The target was the nitrite reductase small subunit NirD from an unclassified Neptuniibacter, or possibly one domain of it.

Target sequence: MTTIDSNAEWIDLCSKNDLIPHSGVAAMHEGQQIALFYIPEYENEIFAVGNNDPFSGSNVLSRGLIGDLQGEPMVASPLYKQHFSLSSGACIEEPDVSVPVWPARFVDDQVQIML

Starting antibody Fv, with heavy (HC) and light (LC) chains each numbered sequentially: VH: QVQLVQSGAEVKKPGSSVKVSCKASGGIFSDSIYSWVRQAPGQGLEWMGWISPALDLTNYAQKFQGRVIITADESSNTAYMELNSLKSEDTAVYYCAKEENNFTFDPDDSGSGALDIWGQGTMVTVSS VL: DIVLTQTPLSLPVSLGDQASISCRSSQSFKFKFFGKNLHWYLQKPGQSPKLLIYKVSNRASGVPDRFSGSGSGTDFTLKISRVEAEDLGVYFCSQLGEGYRTTFGAGTKLELK

Co-folded model of the target and the binder:
């Protein structure tokens, strides 16, 4: 059983106006580079994952191809197309590899994530 | 039909630099990754690095790290390779080559590093 | 990082012979999908290399079906079922490895006896 940090808080990361539907943007928070994806068709609408492609070490996932595999929102890295779940961070091509994910939401006109 | 046309042969002195150009035509420049590969006389192929113009991102072979600079100019559809501090063992034919970087979302359509189009090569001779 | 070892380095043949060229990777990949990124090129005298086979076994456009690729893990093979004069030259394998860096084998010269 994993202990959950009870002090986790929602932080304001950027404006909703910084996002483009069906596209990713990169954001920075305290040295952490975060890829944000705005996909209005999903109930949650917004997803936050690490921007680092773990196969190359490059911060490029925000520039990836967005899609859906059987209801699972996904991003494919723009370099060599490894696929990561925007919900779980899991990689299809290498199931033991994942990227970080954070809960994300809109509050008023702000994008918030829980770090 | 994409074509890669390289700049002409060069003769250089040790200690100098060379910059070779590779102009792409017949496609969308940013849809590809461009690699530089050299071949010394009578020798095999040696990969030097690549550039993704779309991502403005480069990757270099460890042997050339610190000596090679690969750039791209999207306005002229041209990739460049600059090699500094030339030595006689840098005498080689320098090729540019490309691979596709515009794949669909389909998990079965992943990148591979396959260099499907090659330039004609540029002979660089380093001698005193 | 990886070393690709090709054998033989020289392969003398008569026209019509079957030819087989081996490429072996020095290490298993941490990530299994890199194992499929093994490619073959032919360089004829005075020409640039041309892609023959990509992702182990897929023929590039315009490549005759007498060329076939196979292999898995660290061991890969290019076969030519019936060598023709236009097949003579130097064959290179390459692999996209970790860090998305490419390595070439040293080459195999296919030449007439």
């Amino acid at each position: 059983m994993t202990t959950i940090d009870s002090n986790a808080e929602w932080i304001d990361l950027c404006s909703k106006n910084d996002l483009i539907p069906h596209s990713g943007v990169a954001a920075m928070h305290e040295g952490q580079q975060i890829a944000l994806f705005y996909i209005p068709e999903y109930e949650n609408e917004i997803f936050a994952v690490g921007n680092n492609d773990p196969f190359s070490g490059s911060n490029v996932l925000s520039r990836g191809l967005i899609g859906d595999l059987q209801g699972e929102p996904m991003v494919a890295s723009p370099l060599y197309k490894q696929h990561f779940s925007l919900s779980s961070g899991a990689c299809i091509e290498e199931p033991d590899v994942s990227v970080p994910v954070w809960p994300a939401r809109f509050v008023d006109d702000q994008v918030q994530i829980m770090l | 039909q994409v074509q890669l046309v390289q700049s002409g042969a060069e003769v250089k002195k040790p200690g100098s630099s060379v910059k070779v150009s590779c102009k792409a035509s017949g496609g969308i420049f940013s849809d590809s990754i461009y690699s530089w590969v050299r071949q010394a006389p009578g020798q095999g192929l040696e990969w030097m690095g690549w550039i993704s113009p779309a991502l403005d991102l480069t990757n270099y072979a460890q042997k050339f790290q610190g000596r090679v600079i690969i750039t791209a100019d999207e306005s002229s559809n041209t990739a460049y390779m600059e090699l500094n501090s030339l030595k006689s063992e840098d005498t080689a034919v320098y090729y540019c080559a490309k691979e596709e970087n515009n794949f669909t979302f389909d998990p079965d359509d992943s990148g591979s590093g396959a260099l499907d189009i090659w330039g004609q090569g540029t002979m660089v001779t380093v001698s005193s | 990082d990886i070393v690709l070892t090709q054998t033989p380095l020289s392969l003398p043949v008569s026209l019509g012979d079957q030819a087989s060229i081996s490429c072996r990777s020095s290490q298993s990949f941490k990530f299994k999908f890199f194992g499929k990124n093994l490619h073959w090129y032919l360089q004829k005298p005075g020409q640039s290399p041309k892609l023959l086979i990509y992702k182990v076994s897929n023929r590039a456009s315009g490549v005759p079906d007498r060329f076939s690729g196979s292999g898995s893990g660290t061991d890969f093979t290019l076969k030519i079922s019936r060598v023709e004069a236009e097949d003579l030259g130097v064959y290179f394998c390459s692999q996209l490895g970790e860090g998305y860096r490419t390595t070439f084998g040293a080459g195999t010269k296919l030449e007439l006896k």

All structures and binding outcomes here came from prediction, and none was measured.

The first step combined HC F105→W and LC F33→H. HC F105 had lain against the target's strand residues L65, I66, G67, L69, M74, A76 and H83, and LC F33 against its Q82 and E94. Under these mutations, predicted binding was better, and the variant became the template. The tryptophan exchanged L69 for V75 and lost a backbone hydrogen bond to H83, while the histidine added hydrogen bonds to Q82 and E94. A broader ring on the nonpolar strands and a polar ring among polar neighbours may each have helped.

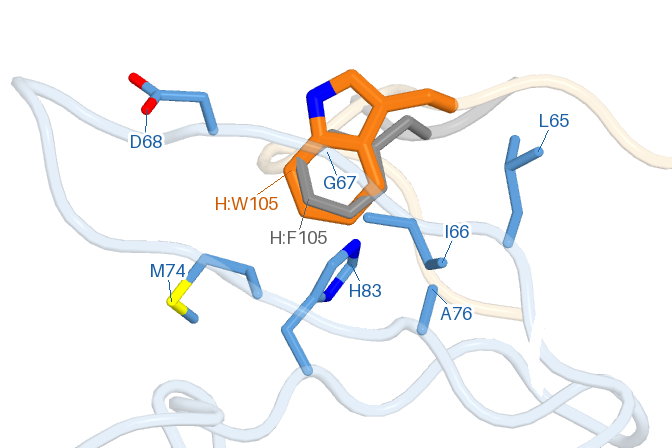
HC F105→W beside target L65, M74, A76 and H83, with the old side chain gray, the new one orange and the target's residues blue. Only one of the repeated predictions is pictured each time, with dashes for its possible hydrogen bonds; only those that persist from model to model count as bonds in the text.

The second step paired HC L55→W, at a leucine touching target R63, P78 and L79, with HC E99→I, at a glutamate hydrogen-bonded to target Y80. The variant was expected to bind far less avidly than the template. It could not be placed reliably on the target. Crowding by the tryptophan or loss of the glutamate's hydrogen bond could have been responsible.

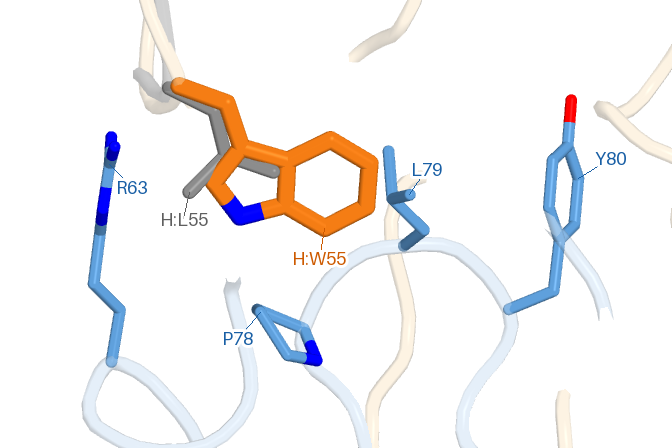
HC L55→W, overlaid on the template's pose, with target R63, P78, L79 and Y80.

The third step introduced HC L55→P, HC F103→L, LC F31→L and LC Y100→R. The original residues had contacted, respectively, the target's R63, P78 and L79; L65; F55, E94 and V97; and F55, S56, L79, Y80 and Q82. Against the template, this set was predicted to make a much poorer binder. No dependable pose emerged, perhaps because three aromatic rings went at once or because proline distorted CDR-H2.

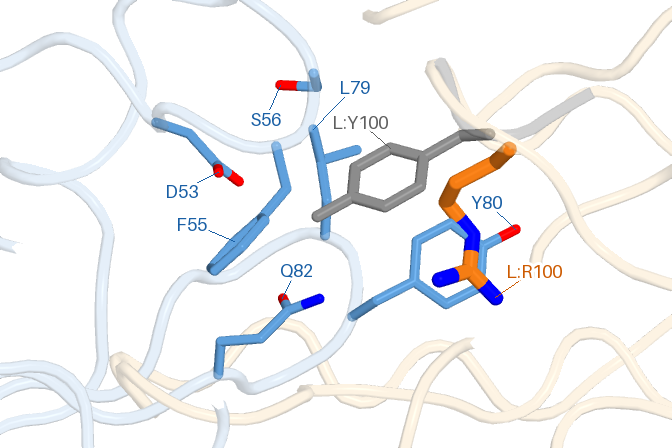
LC Y100→R, overlaid on the template's pose, with target F55, L79, Y80 and Q82.

The fourth step reversed the first, through HC W105→F and LC H33→F, and added HC N102→Y and HC S110→P. The asparagine had hydrogen-bonded to target K81, and the serine had only brushed Y80, K81 and E93. This variant was a much weaker predicted binder than the template. LC F33 kept only a backbone hydrogen bond to E94, HC Y102 only a backbone one to K81, and HC I33 lost Y80. The missing polar contacts plausibly contributed, although proline may also have strained the loop.

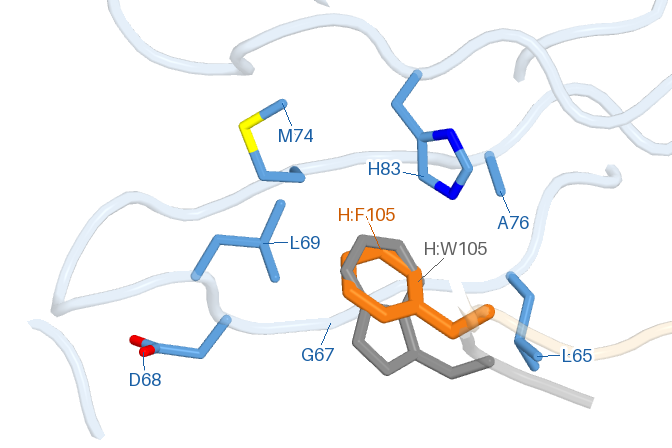
HC W105→F with target L65, L69, M74, A76 and H83.

The fifth step tested HC W105→I alone, at the ring spanning the target's strands. It would seem that this left predicted affinity lower. Isoleucine reached G67, M74 and H83 but not L65, I66, V75 or A76, suggesting that this surface called for breadth as well as hydrophobicity.

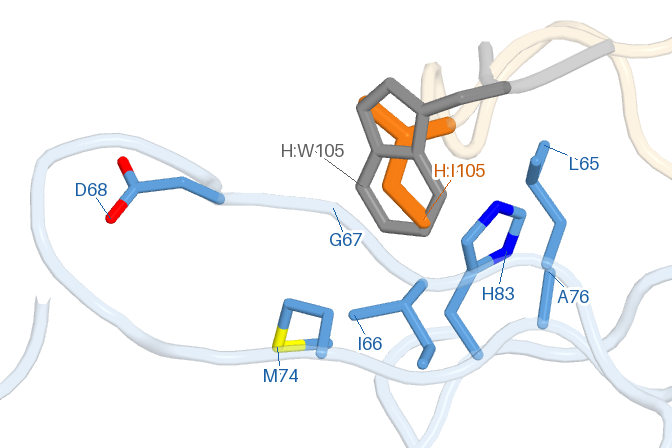
HC W105→I with target L65, I66, M74, A76 and H83.

The sixth step combined HC N101→Y, LC F31→W, LC L96→W and LC Y100→T. The asparagine had bonded to the backbone of target P78, the phenylalanine had touched F55, E94 and V97, the leucine Y80, and the tyrosine the patch from F55 to Q82. Under these mutations, modelled binding was worse. HC Y101 gained L79 and LC W96 still met Y80, but LC W31 lost V97 and LC T100 retained only Y80. The larger rings apparently did not compensate, though no single cause was isolated.

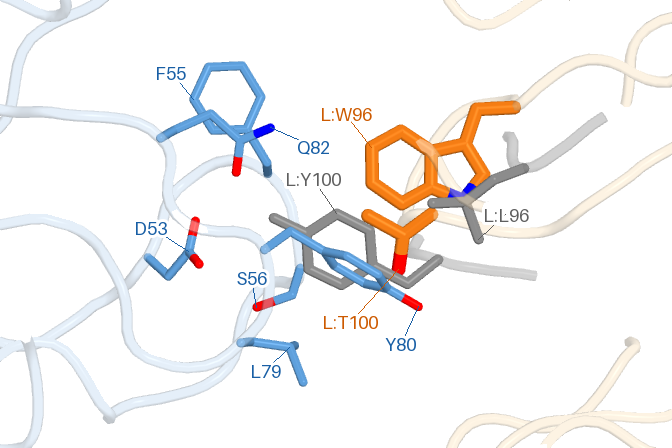
LC Y100→T and LC L96→W with target F55, S56, L79 and Y80.

The seventh step made four HC mutations: I33→V, L57→P, W105→R and D106→H. The isoleucine had rested on target Y80, the leucine had grazed S58, V60 and L79, the tryptophan had covered the strands, and the aspartate's backbone had bonded to H83. The variant was predicted to bind far less avidly than the template. Its placement was uncertain. A charged arginine on the largely nonpolar strands was one plausible cause among several.

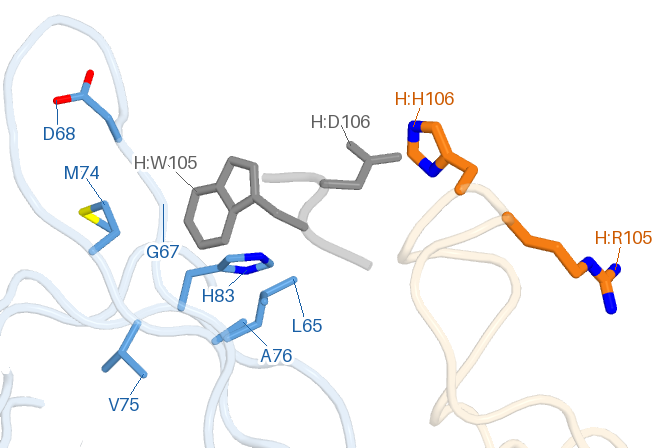
HC W105→R and HC D106→H, overlaid on the template's pose, with target L65, M74 and H83.

The eighth step paired LC H33→T, at the histidine bonded to target Q82 and E94, with LC L96→I, at a leucine against Y80. Relative to the template, the pair was predicted to give a poorer binder. Threonine lost the side-chain hydrogen bonds, isoleucine scarcely reached Y80, and HC I33 and HC E99 also lost Y80, although other LC residues gained contact with it. Both β-branched replacements may have reached too little of the target.

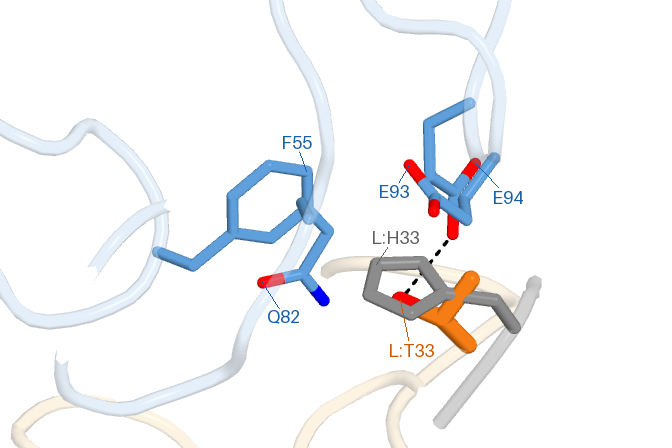
LC H33→T with target F55, Q82, E93 and E94.

The ninth step was LC F34→H, at a ring lying against target F55. This variant was computed to be a weaker binder than the template. Histidine only skimmed F55 and E94, so a smaller, polar ring probably suited this aromatic neighbour less well.

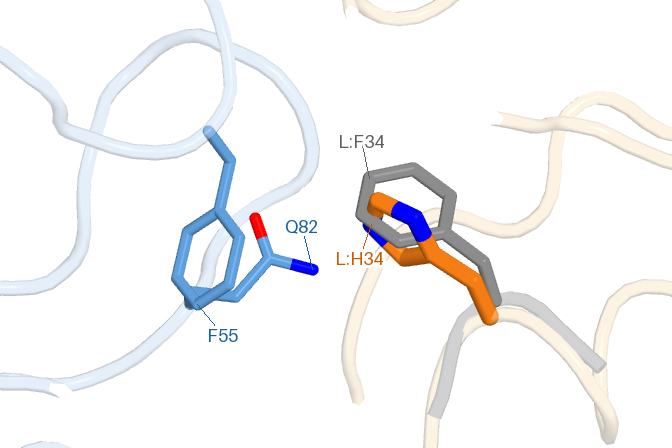
LC F34→H with target F55 and Q82.

The tenth step combined HC D109→S and LC K32→I. The aspartate had formed a salt bridge with target K81, and the lysine a backbone hydrogen bond with E94. The mutations appeared to leave predicted affinity lower. Both interactions disappeared, and the loss of complementary charges near K81 and E94 was a reasonable explanation.

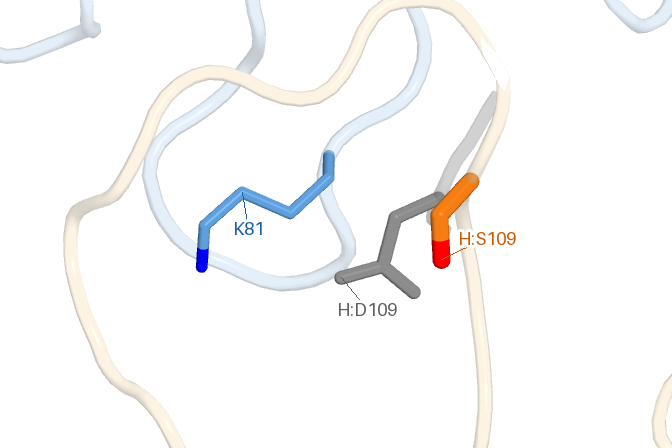
HC D109→S with target K81.

The eleventh step was LC Y100→L, replacing a tyrosine that touched target F55, S56, L79 and Y80 and hydrogen-bonded to Q82. Under this mutation, predicted binding was better, and the variant became the template. Leucine kept only S56 and Y80, and HC L55 lost its backbone bond to R63. The contacts did not explain the gain, though leucine may have fitted beside Y80 with less strain.

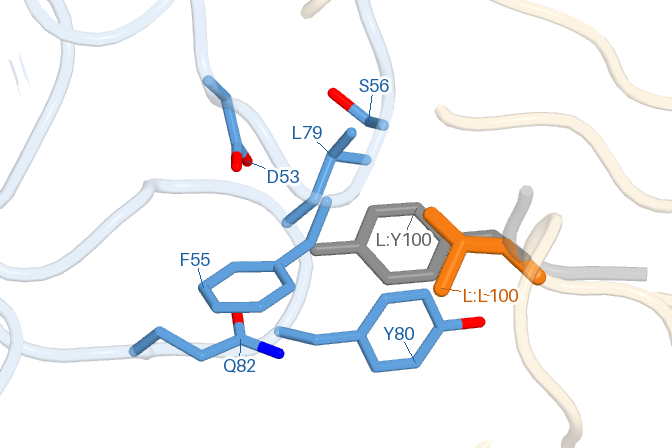
LC Y100→L with target F55, S56, L79, Y80 and Q82.

The twelfth step was HC T104→G, at a CDR-H3 position without persistent target contact. The variant was predicted to bind less avidly than the template. Glycine made no lasting contact either, and neighbouring changes were mixed. It may have loosened the loop that presented HC W105.

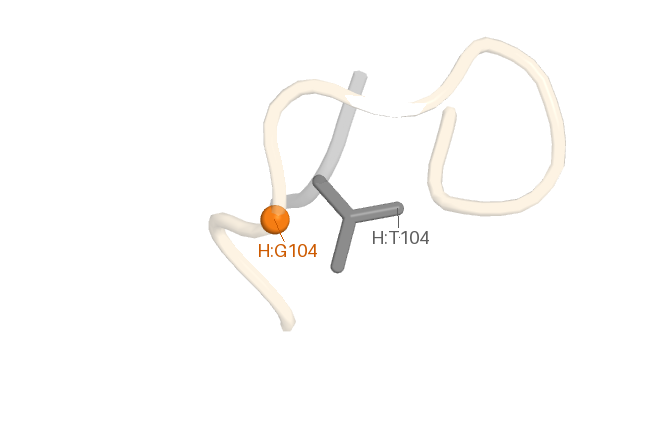
HC T104→G, with no target residue near enough to be drawn.

The thirteenth step combined HC E100→I, HC P107→V, HC S110→I and LC F31→Y. The glutamate had no stable contact, the proline had brushed target H83 and I92, the serine had touched K81 and bonded to E93, and the phenylalanine had met F55, E94 and V97. Against the template, the set was predicted to make a better binder, and it was carried forward. HC V107 reached L69, HC I110 lay against E93 without the hydrogen bond, LC Y31 kept the same partners, and HC I100 remained out of contact. HC N101 gained a bond to K81, while LC F34 lost F55. Added nonpolar packing may have helped, but no mutation could be credited individually.

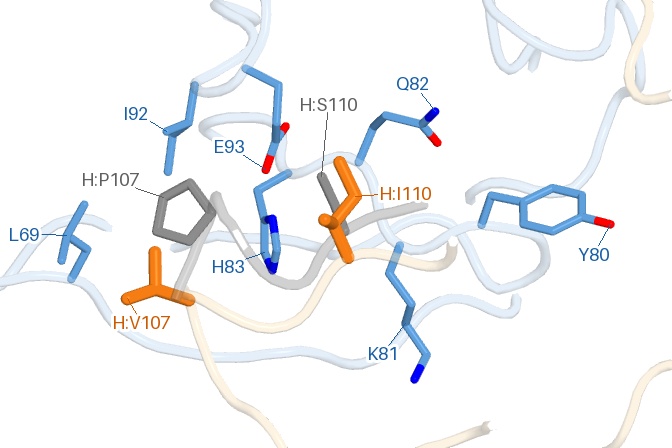
HC S110→I and HC P107→V with target L69, K81, H83 and E93.

The fourteenth step restored tyrosine through LC L100→Y, where leucine had touched target S56 and Y80. This variant was a weaker predicted binder than the template. Tyrosine recovered F55, L79 and Q82, but HC N101 and HC N102 lost their bonds to K81, and HC W105 its bond to the D68 backbone. The larger ring may have shifted the fit of CDR-H3.

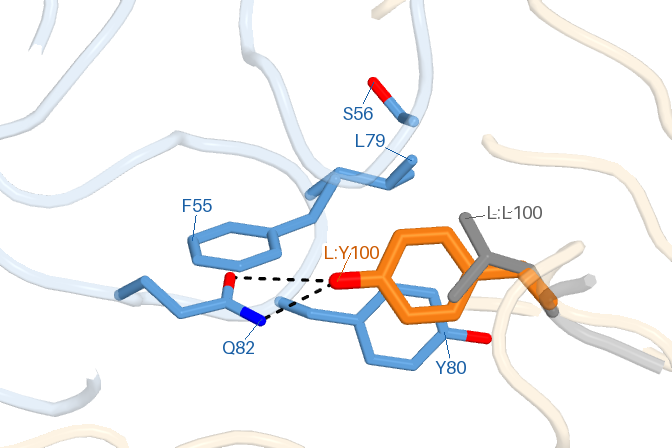
LC L100→Y with target F55, S56, L79, Y80 and Q82.

The fifteenth step paired HC L57→I, at a leucine against target S58, with HC G113→L, at a glycine just within reach of Y80. It would seem that the pair left modelled affinity far lower. The isoleucine only grazed S58 and V60. The new leucine pressed on Y80, while HC I33 lost L79 and Y80 and HC E99 lost its hydrogen bond. Crowding around Y80 was the likelier cause, though it was not tested separately.

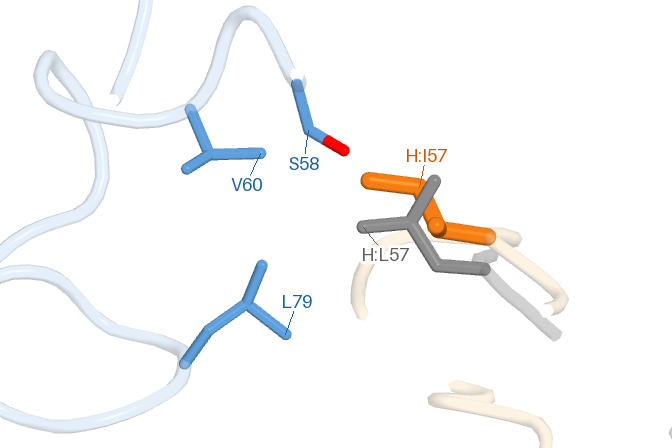
HC L57→I with target S58, V60 and L79.

The best design was therefore that of the thirteenth step, carrying HC E100→I, F105→W, P107→V and S110→I with LC F31→Y, F33→H and Y100→L. It was predicted to bind far better than the starting Fv, through a confidently modelled interface.

Final sequence: VH: QVQLVQSGAEVKKPGSSVKVSCKASGGIFSDSIYSWVRQAPGQGLEWMGWISPALDLTNYAQKFQGRVIITADESSNTAYMELNSLKSEDTAVYYCAKEINNFTWDVDDIGSGALDIWGQGTMVTVSS VL: DIVLTQTPLSLPVSLGDQASISCRSSQSFKYKHFGKNLHWYLQKPGQSPKLLIYKVSNRASGVPDRFSGSGSGTDFTLKISRVEAEDLGVYFCSQLGEGLRTTFGAGTKLELK

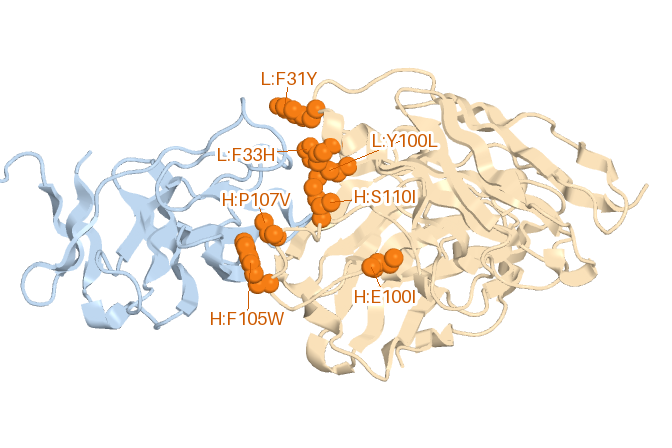
The final complex, with the target pale blue, the binder pale orange and side chains differing from the start as orange spheres.

Overall, the predictions favored a broad aromatic residue at HC 105, across the target's L65–G67, M74–A76 and H83. Around target L79 and Y80, they favored nonpolar packing from HC I33, HC W50, HC L55 and LC L96, a hydrogen bond from HC E99, and leucine over tyrosine at LC 100. Target K81 was matched by HC D109 and the asparagines at HC 101 and 102, Q82 and E94 by LC H33, and F55 by an aromatic residue at LC 31, with phenylalanine preferred to histidine at LC 34. Glycine at HC 104 and a smaller residue at HC 105 were disfavored, as were combinations that introduced prolines, removed these polar partners or added bulk at HC 113.